Target, an antibiotic biosynthesis monooxygenase from Alphaproteobacteria: MFAEGGAFMIHVIATITLKPGALDAFRDAAMHCIEGTRAEPGCVVYDLNASVTNSNRVVFVEQWKSRDDLEAHFTRPHMKAFREATAGLVESRSVEVIHPERIETL

Starting antibody Fv, with heavy (HC) and light (LC) chains each numbered sequentially: VH: QVQLVQSGAEVKKPGASVKVSCKASGYTFTDSKINWVRQATGQGLEWMGWMSADSGKTGYAQKFQGRVTMTRNTSISTAYMELSSLRSEDTAVYYCARLSLKLIMLGAFAFDVWGQGTTVTVSS VL: QSVLTQPPSVSAAPGQKVTISCSGSSSNIGDNNVYWYQQLPGTAPKLLIYSNDKRPSGIPDRFSGSKSGTSATLGITGLQTGDEADYYCGTADDSRPLRAVFGGGTKLTVL

Structure prediction before any mutation:
Amino acid sequence: MFAEGGAFMIHVIATITLKPGALDAFRDAAMHCIEGTRAEPGCVVYDLNASVTNSNRVVFVEQWKSRDDLEAHFTRPHMKAFREATAGLVESRSVEVIHPERIETL
Amino acid sequence: QVQLVQSGAEVKKPGASVKVSCKASGYTFTDSKINWVRQATGQGLEWMGWMSADSGKTGYAQKFQGRVTMTRNTSISTAYMELSSLRSEDTAVYYCARLSLKLIMLGAFAFDVWGQGTTVTVSS
Amino acid sequence: QSVLTQPPSVSAAPGQKVTISCSGSSSNIGDNNVYWYQQLPGTAPKLLIYSNDKRPSGIPDRFSGSKSGTSATLGITGLQTGDEADYYCGTADDSRPLRAVFGGGTKLTVL
């Protein structure tokens, strides 16, 4: 559930390029982070997706109730552990925080 | 270019209040937390608190709890810090500084942009 | 008295190298990334190092950072007279709801 036309909910697309051969280790580290993140009161969607055309590309698709909730997420112990566990696995990342003006559900 | 521009110097008597402004330009003001840091002459940096420019929520250092109020007006991209019950020990340069979401994401509590500082002198 | 301990001053000749130490605890430096600020005389602080060893755009590679255990180090090589400044380390602290803690600062003199 999300508010239409409001500034309440935000979306995040985090595209991560992994070093060659890092997918399994990254996924294993991410499982604990996903579990902890989905338990956060501000988390609406938090899902890790692997690209079917590029085995070194993964994408977090996220929805948060507010920008403050996203900020709090970055300071959680499971995020700190995730950053430490994945520091050597990531080649690059692109994180977009999207403030929708309207969302139309088909 | 990204800037934080602060209001001019203030001279106050003990017991008075001061309100310092910090106007942001060159970026989306609501994408940041504004932190306030002060520095007495010849002394180090002292963190006072943060204010979320988006929500207006605050977190104050315990030393200033009850005397400091941090606010903003998003329509003019301006943050404010008000310190009440001033004492001579409050004589310092007061800085505003930006903490971006990118740095928080990376686990860094670093301030990448600073205002020029506002000198507040408390004397009788 | 700062949570993080730095030497009050260091000095070296132009062209030389210095290191500035920053000592904390398991709840601050031990668990959190370290950053460094340069404050030139009469100016606001400027971010020099973040995430322990990363440089913002425009900071030359003769400035370096590292972290080990509960300590961090700023290194400056090829000292120039324009490097004369106060240097502050900082980090977060897990033991309190504070978002930032600073060292007491180190005055660098280039002789």

All structures and binding outcomes here come from computation, not from experimental measurement.

## Trial 1: LC 31

The backbone of LC D31 hydrogen-bonds to target K80. What does D to S at position 31 do?

Result: Predicted affinity increases, and this design becomes the parent. LC S31 keeps the backbone bond and adds another hydrogen bond to target K80, suggesting that a short hydroxyl fits here better than a carboxylate. Elsewhere, LC P97 gains packing against target T75, while HC D54 loses its packing against target R67.

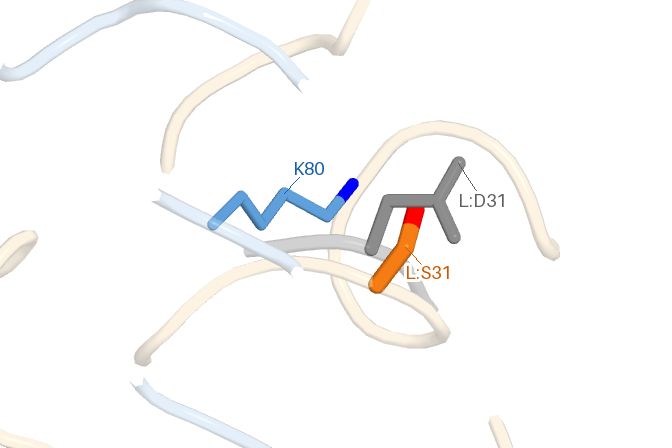
LC D to S at position 31, with the old side chain gray, the new one orange and target K80 blue. These views use one predicted model apiece and draw its polar contacts as dashes; some don't hold up in repeat predictions, and the text doesn't count them.

## Trial 2: HC 105

HC M105 rests against target F74 and V95, and its backbone hydrogen-bonds to target R83. How does M to F at position 105 fare?

Result: The mutation is predicted to diminish binding sharply. HC F105 keeps those contacts and also reaches target R93, while LC S31 loses a hydrogen bond to target K80. The local contacts do not explain the drop, though flexible methionine may fit this hydrophobic patch better than a rigid ring.

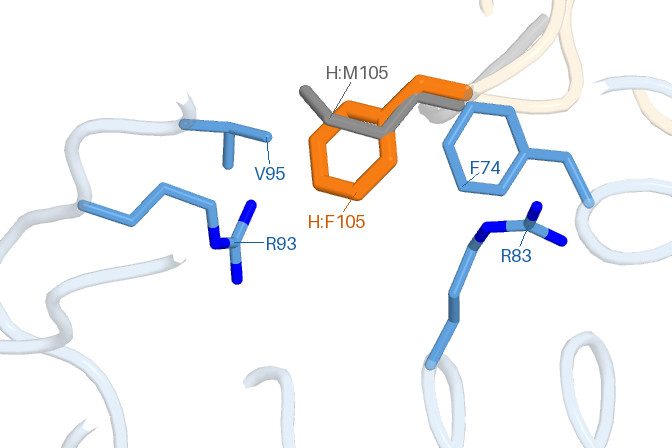
HC M to F at position 105, with target F74, R83, R93 and V95.

## Trial 3: HC 30 and 101, LC 31 and 94

HC T30 grazes target R67, and HC L101 lies against target R67, E71 and F74. LC S31 hydrogen-bonds to target K80, with which LC D94 forms a salt bridge. What follows from HC T to S at position 30 and L to F at 101, plus LC S to T at 31 and D to Q at 94?

Result: Predicted affinity decreases steeply, and no reliable binding arrangement emerges. No single mutation can be blamed.

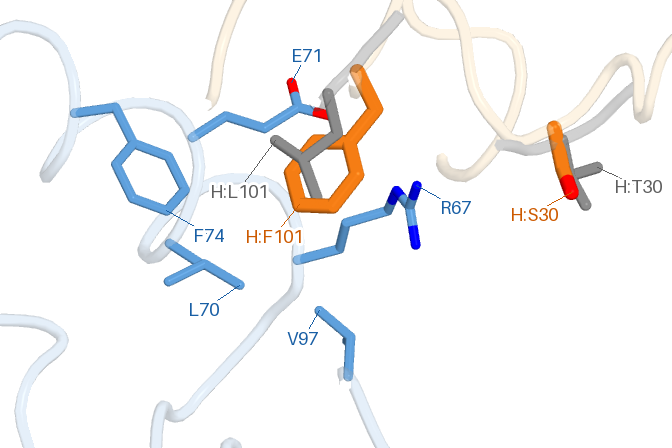
HC L to F at position 101 and T to S at 30, with target residues including R67, E71 and F74.

## Trial 4: HC 33

HC K33 packs against target E71 and forms a salt bridge with it. What happens with K to T at position 33?

Result: Predicted affinity decreases. HC T33 offers target E71 only a hydrogen bond, LC L98 shifts from target T75 to E71, and LC S31 loses a bond to target K80. A short, neutral side chain probably cannot replace the charge pairing.

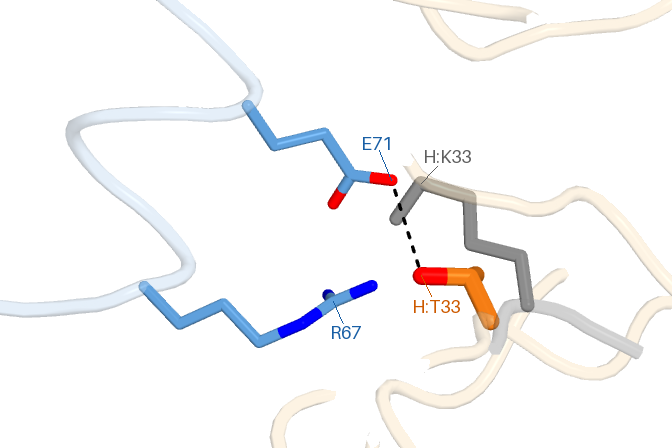
HC K to T at position 33, with target R67 and E71.

## Trial 5: HC 33, 105 and 109, LC 31

HC K33 pairs with target E71, HC M105 contacts target F74, R83 and V95, HC F109 leans on target T75, and LC S31 bonds to target K80. What about HC K to N at position 33, M to P at 105 and F to V at 109, with LC S to D at 31?

Result: Together they are predicted to diminish binding greatly, leaving the complex's geometry uncertain. Lost charge and reduced hydrophobic bulk could both contribute.

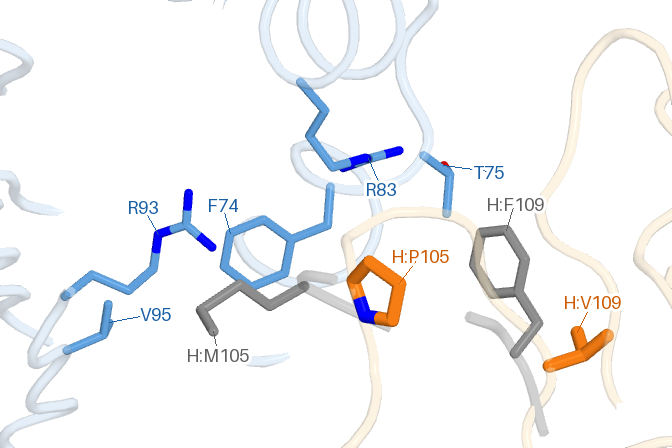
HC M to P at position 105 and F to V at 109, overlaid on the parent's pose near target F74, T75, R83 and V95.

## Trial 6: HC 101

HC L101 sits against target R67, E71 and F74. What is the effect of L to K at position 101?

Result: There is a large decrease in predicted affinity, and the antibody cannot be placed with confidence. Despite the acidic target E71 nearby, this site probably needs nonpolar packing, and target R67 may repel lysine.

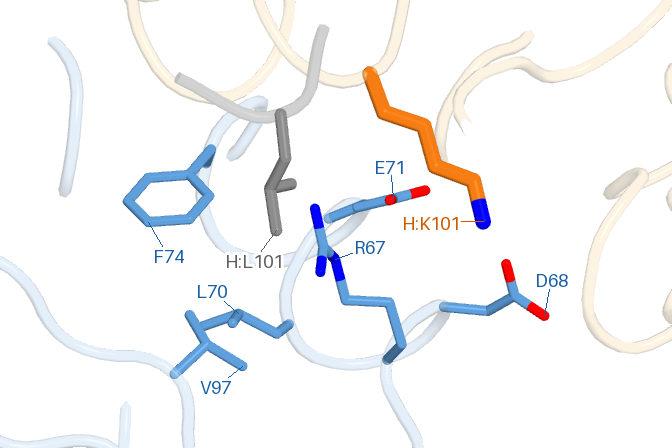
HC L to K at position 101, with target residues including R67, E71 and F74.

## Trial 7: LC 32

LC N32 only brushes target K80. What comes of N to P at position 32?

Result: Predicted affinity decreases markedly. LC P32 makes no lasting target contact, LC D94 loses its salt bridge to target K80, and LC L98 leaves target T75. Proline restricts the backbone and may thereby displace neighbouring loops.

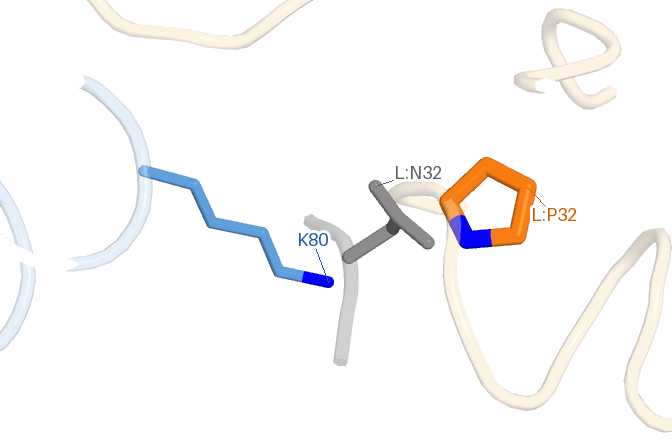
LC N to P at position 32, with target K80.

## Trial 8: LC 94

LC D94 forms a salt bridge with target K80. How does the design respond to D to W at position 94?

Result: This swap is predicted to diminish binding severely, with no dependable pose to inspect. Tryptophan removes the negative charge and adds considerable bulk, either of which could be responsible.

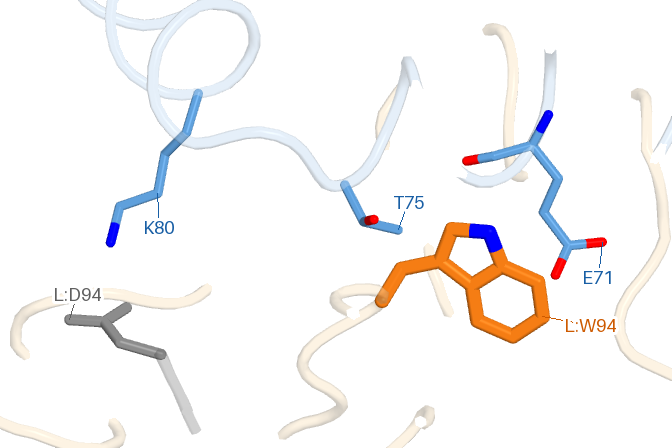
LC D to W at position 94, overlaid on the parent's pose with target E71, T75 and K80.

## Trial 9: HC 54, 101 and 107, LC 94

HC D54 and G107 lightly touch target R67 and R83, respectively. HC L101 meets target R67, E71 and F74, while LC D94 pairs with target K80. What do HC D to R at position 54, L to I at 101 and G to E at 107 do alongside LC D to N at 94?

Result: Predicted affinity decreases greatly, and the new contacts cannot be assigned. Removing acids near basic target residues is one plausible cause.

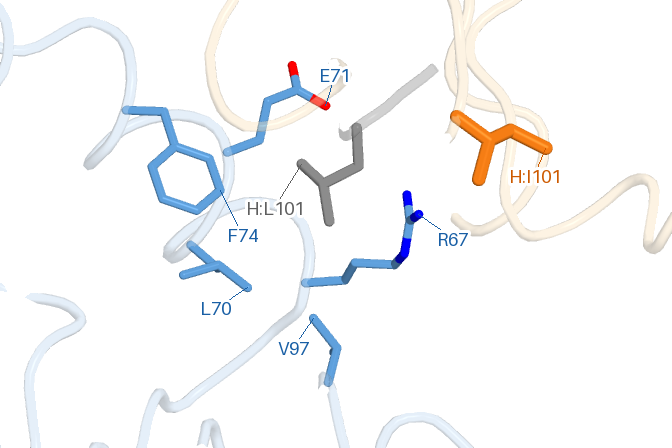
HC L to I at position 101, overlaid on the parent's pose near target R67, E71 and F74.

## Trial 10: HC 52, 55 and 101, LC 94

HC S52 skims target D68, to which HC S55 hydrogen-bonds. HC L101 contacts target R67, E71 and F74, and LC D94 pairs with target K80. What happens with HC S to N at position 52, S to G at 55 and L to I at 101, plus LC D to T at 94?

Result: The set is predicted to diminish binding substantially, and yields no trustworthy structure. Like trial 9, it introduces HC I101 and removes the LC 94 acid, but neither trial separates these effects.

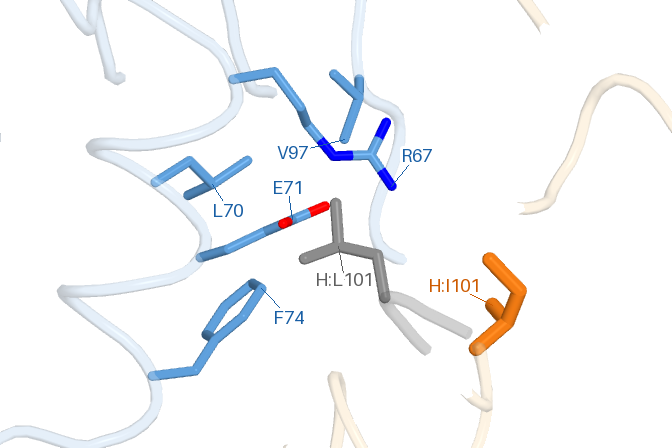
HC L to I at position 101, with target R67, L70, E71, F74 and V97.

## Trial 11: HC 104

HC I104 nestles against target E71 and F74. What does I to W at position 104 bring?

Result: Predicted affinity decreases sharply. HC W104 keeps both contacts and adds target T75, but packing is lost between HC F109 and target T75, and between HC L101 and target R67. The large ring seems to crowd its neighbours out.

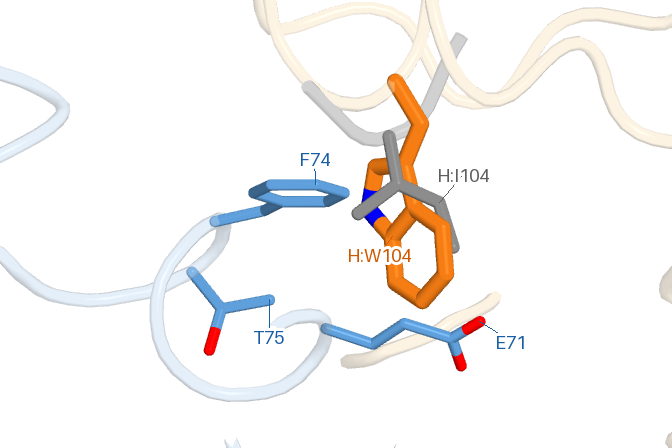
HC I to W at position 104, with target E71, F74 and T75.

## Trial 12: HC 30, 52, 57 and 101

HC T30 and S52 graze target R67 and D68, respectively. HC K57 forms a salt bridge with target D68, and HC L101 touches target R67, E71 and F74. What follows from HC T to Q at position 30, S to K at 52, K to R at 57 and L to E at 101?

Result: A steep decrease in predicted affinity comes with an unresolved binding mode. Charge at HC 101 is a suspect, as in trial 6, though it is not isolated here.

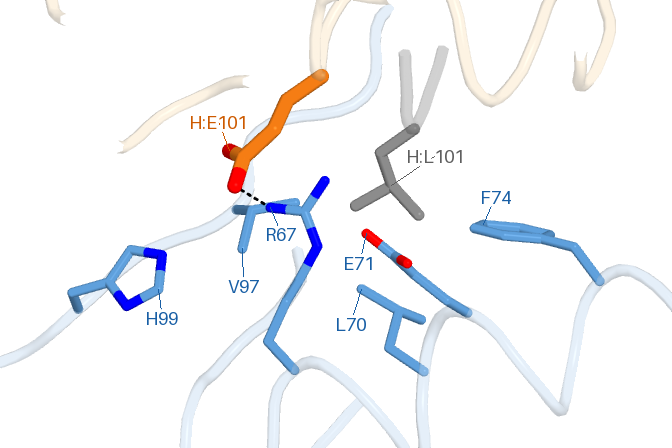
HC L to E at position 101, with target residues including R67, E71 and F74.

## Trial 13: HC 105 and 107, LC 94 and 98

HC M105 contacts target F74, V95 and R83, the last also brushed by HC G107. LC D94 pairs with target K80, and LC L98 rests on target T75. How do HC M to D at position 105 and G to E at 107 fare with LC D to E at 94 and L to Y at 98?

Result: They are predicted to diminish binding greatly, and no convincing complex is found. Placing an acid against hydrophobic target F74 and V95 may be part of the cost.

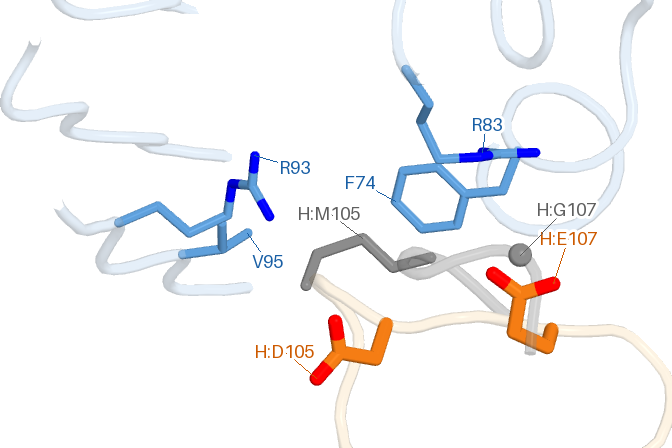
HC M to D at position 105 and G to E at 107, overlaid on the parent's pose with target F74, R83, R93 and V95.

## Trial 14: LC 98

LC L98 packs against target T75. What does L to R at position 98 change?

Result: Predicted affinity decreases by a wide margin. LC R98 holds no stable target contact, HC F109 and LC P97 lose their packing against target T75, and LC S31 loses a bond to target K80. This wider disturbance, perhaps caused by the long, positive side chain, may matter more than leucine's own contact.

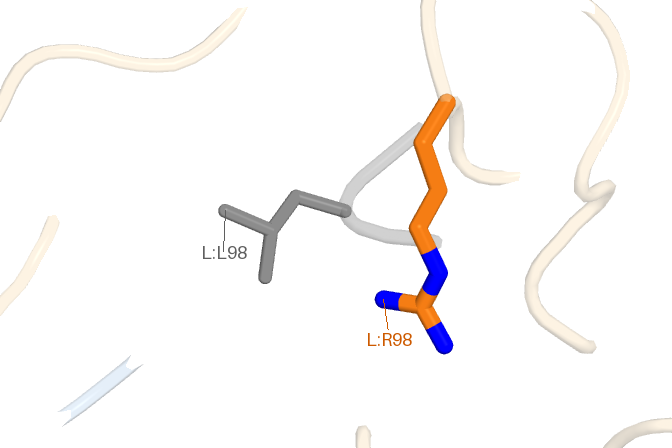
LC L to R at position 98, with the parent laid onto the new pose and no target residue close enough to draw.

## Trial 15: HC 33 and 103, LC 98 and 100

HC K33 pairs with target E71 and LC L98 touches target T75, while HC L103 and LC A100 have no consistent target contact. What about HC K to R at position 33 and L to H at 103, with LC L to E at 98 and A to P at 100?

Result: The combination is predicted to boost binding and becomes the parent. HC R33 keeps the packing and salt bridge with target E71, while the other new residues make no steady contact. HC D31 and D54 now pack against target R67, the former adding a salt bridge. However, HC K57 loses its salt bridge to target D68, and LC P97 leaves target T75. Closer engagement of target R67 may help, but similar contacts appear in trials 2 and 7, and no mutation earns the credit alone.

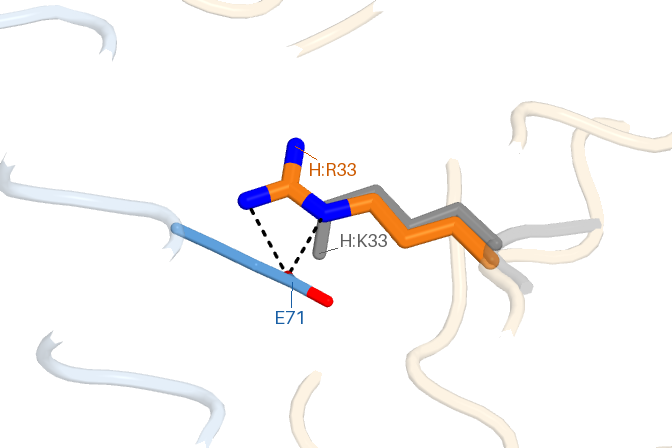
HC K to R at position 33, with target E71.

## Trial 16: HC 55, LC 31, 32 and 94

HC S55 hydrogen-bonds to target D68. In this parent, target K80 has hydrogen bonds with LC S31 and N32, and a salt bridge with LC D94. What comes of HC S to T at position 55, plus LC S to T at 31, N to P at 32 and D to S at 94?

Result: Predicted affinity decreases steeply. HC T55 keeps its bond, but LC T31 merely packs against target K80, LC S94 hardly reaches it, and LC P32 loses contact. Dismantling this polar network is the likely cause.

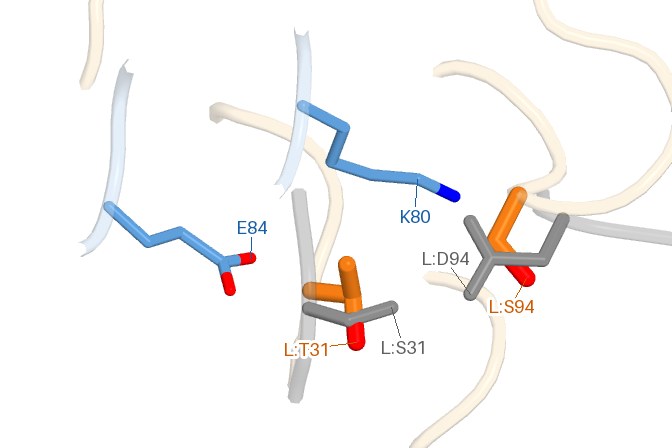
LC S to T at position 31 and D to S at 94, with target K80 and E84.

## What the predictions favor

The best design comes from trial 15, with predicted affinity far above that of the start. It carries LC S31 from trial 1, together with HC R33 and H103 and LC E98 and P100.

Final design: VH: QVQLVQSGAEVKKPGASVKVSCKASGYTFTDSRINWVRQATGQGLEWMGWMSADSGKTGYAQKFQGRVTMTRNTSISTAYMELSSLRSEDTAVYYCARLSLKHIMLGAFAFDVWGQGTTVTVSS VL: QSVLTQPPSVSAAPGQKVTISCSGSSSNIGSNNVYWYQQLPGTAPKLLIYSNDKRPSGIPDRFSGSKSGTSATLGITGLQTGDEADYYCGTADDSRPERPVFGGGTKLTVL

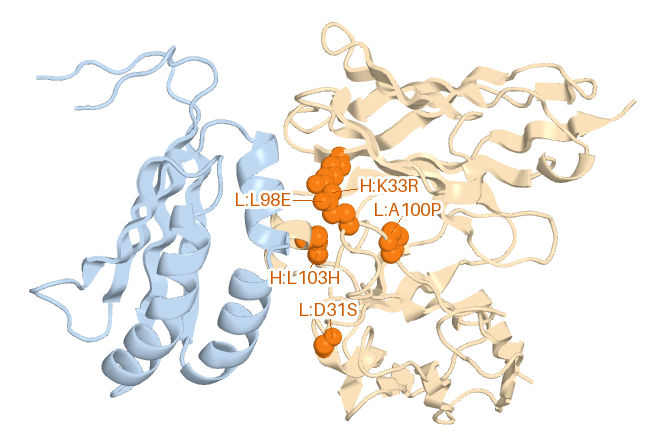
The final complex, with the target pale blue, the binder pale orange and side chains that differ from the start as orange spheres.

The predictions favor nonaromatic, hydrophobic side chains around target F74, supplied by HC L101, I104 and M105, with HC F109 against target T75. Polar partners surround this core: a long, basic residue at HC 33 for target E71, acidic HC D31 and D54 beside target R67, and a hydroxyl at HC 55 for target D68. Target K80 is best served by LC S31, N32 and the acidic D94 together.

The predictions argue against charge at HC 101, aromatic bulk at HC 104 or 105, a short, neutral residue at HC 33, proline at LC 32, tryptophan at LC 94 and arginine at LC 98. They favor preserving the fit around target F74 and the bonds to target K80 over reaching extra residues with larger side chains.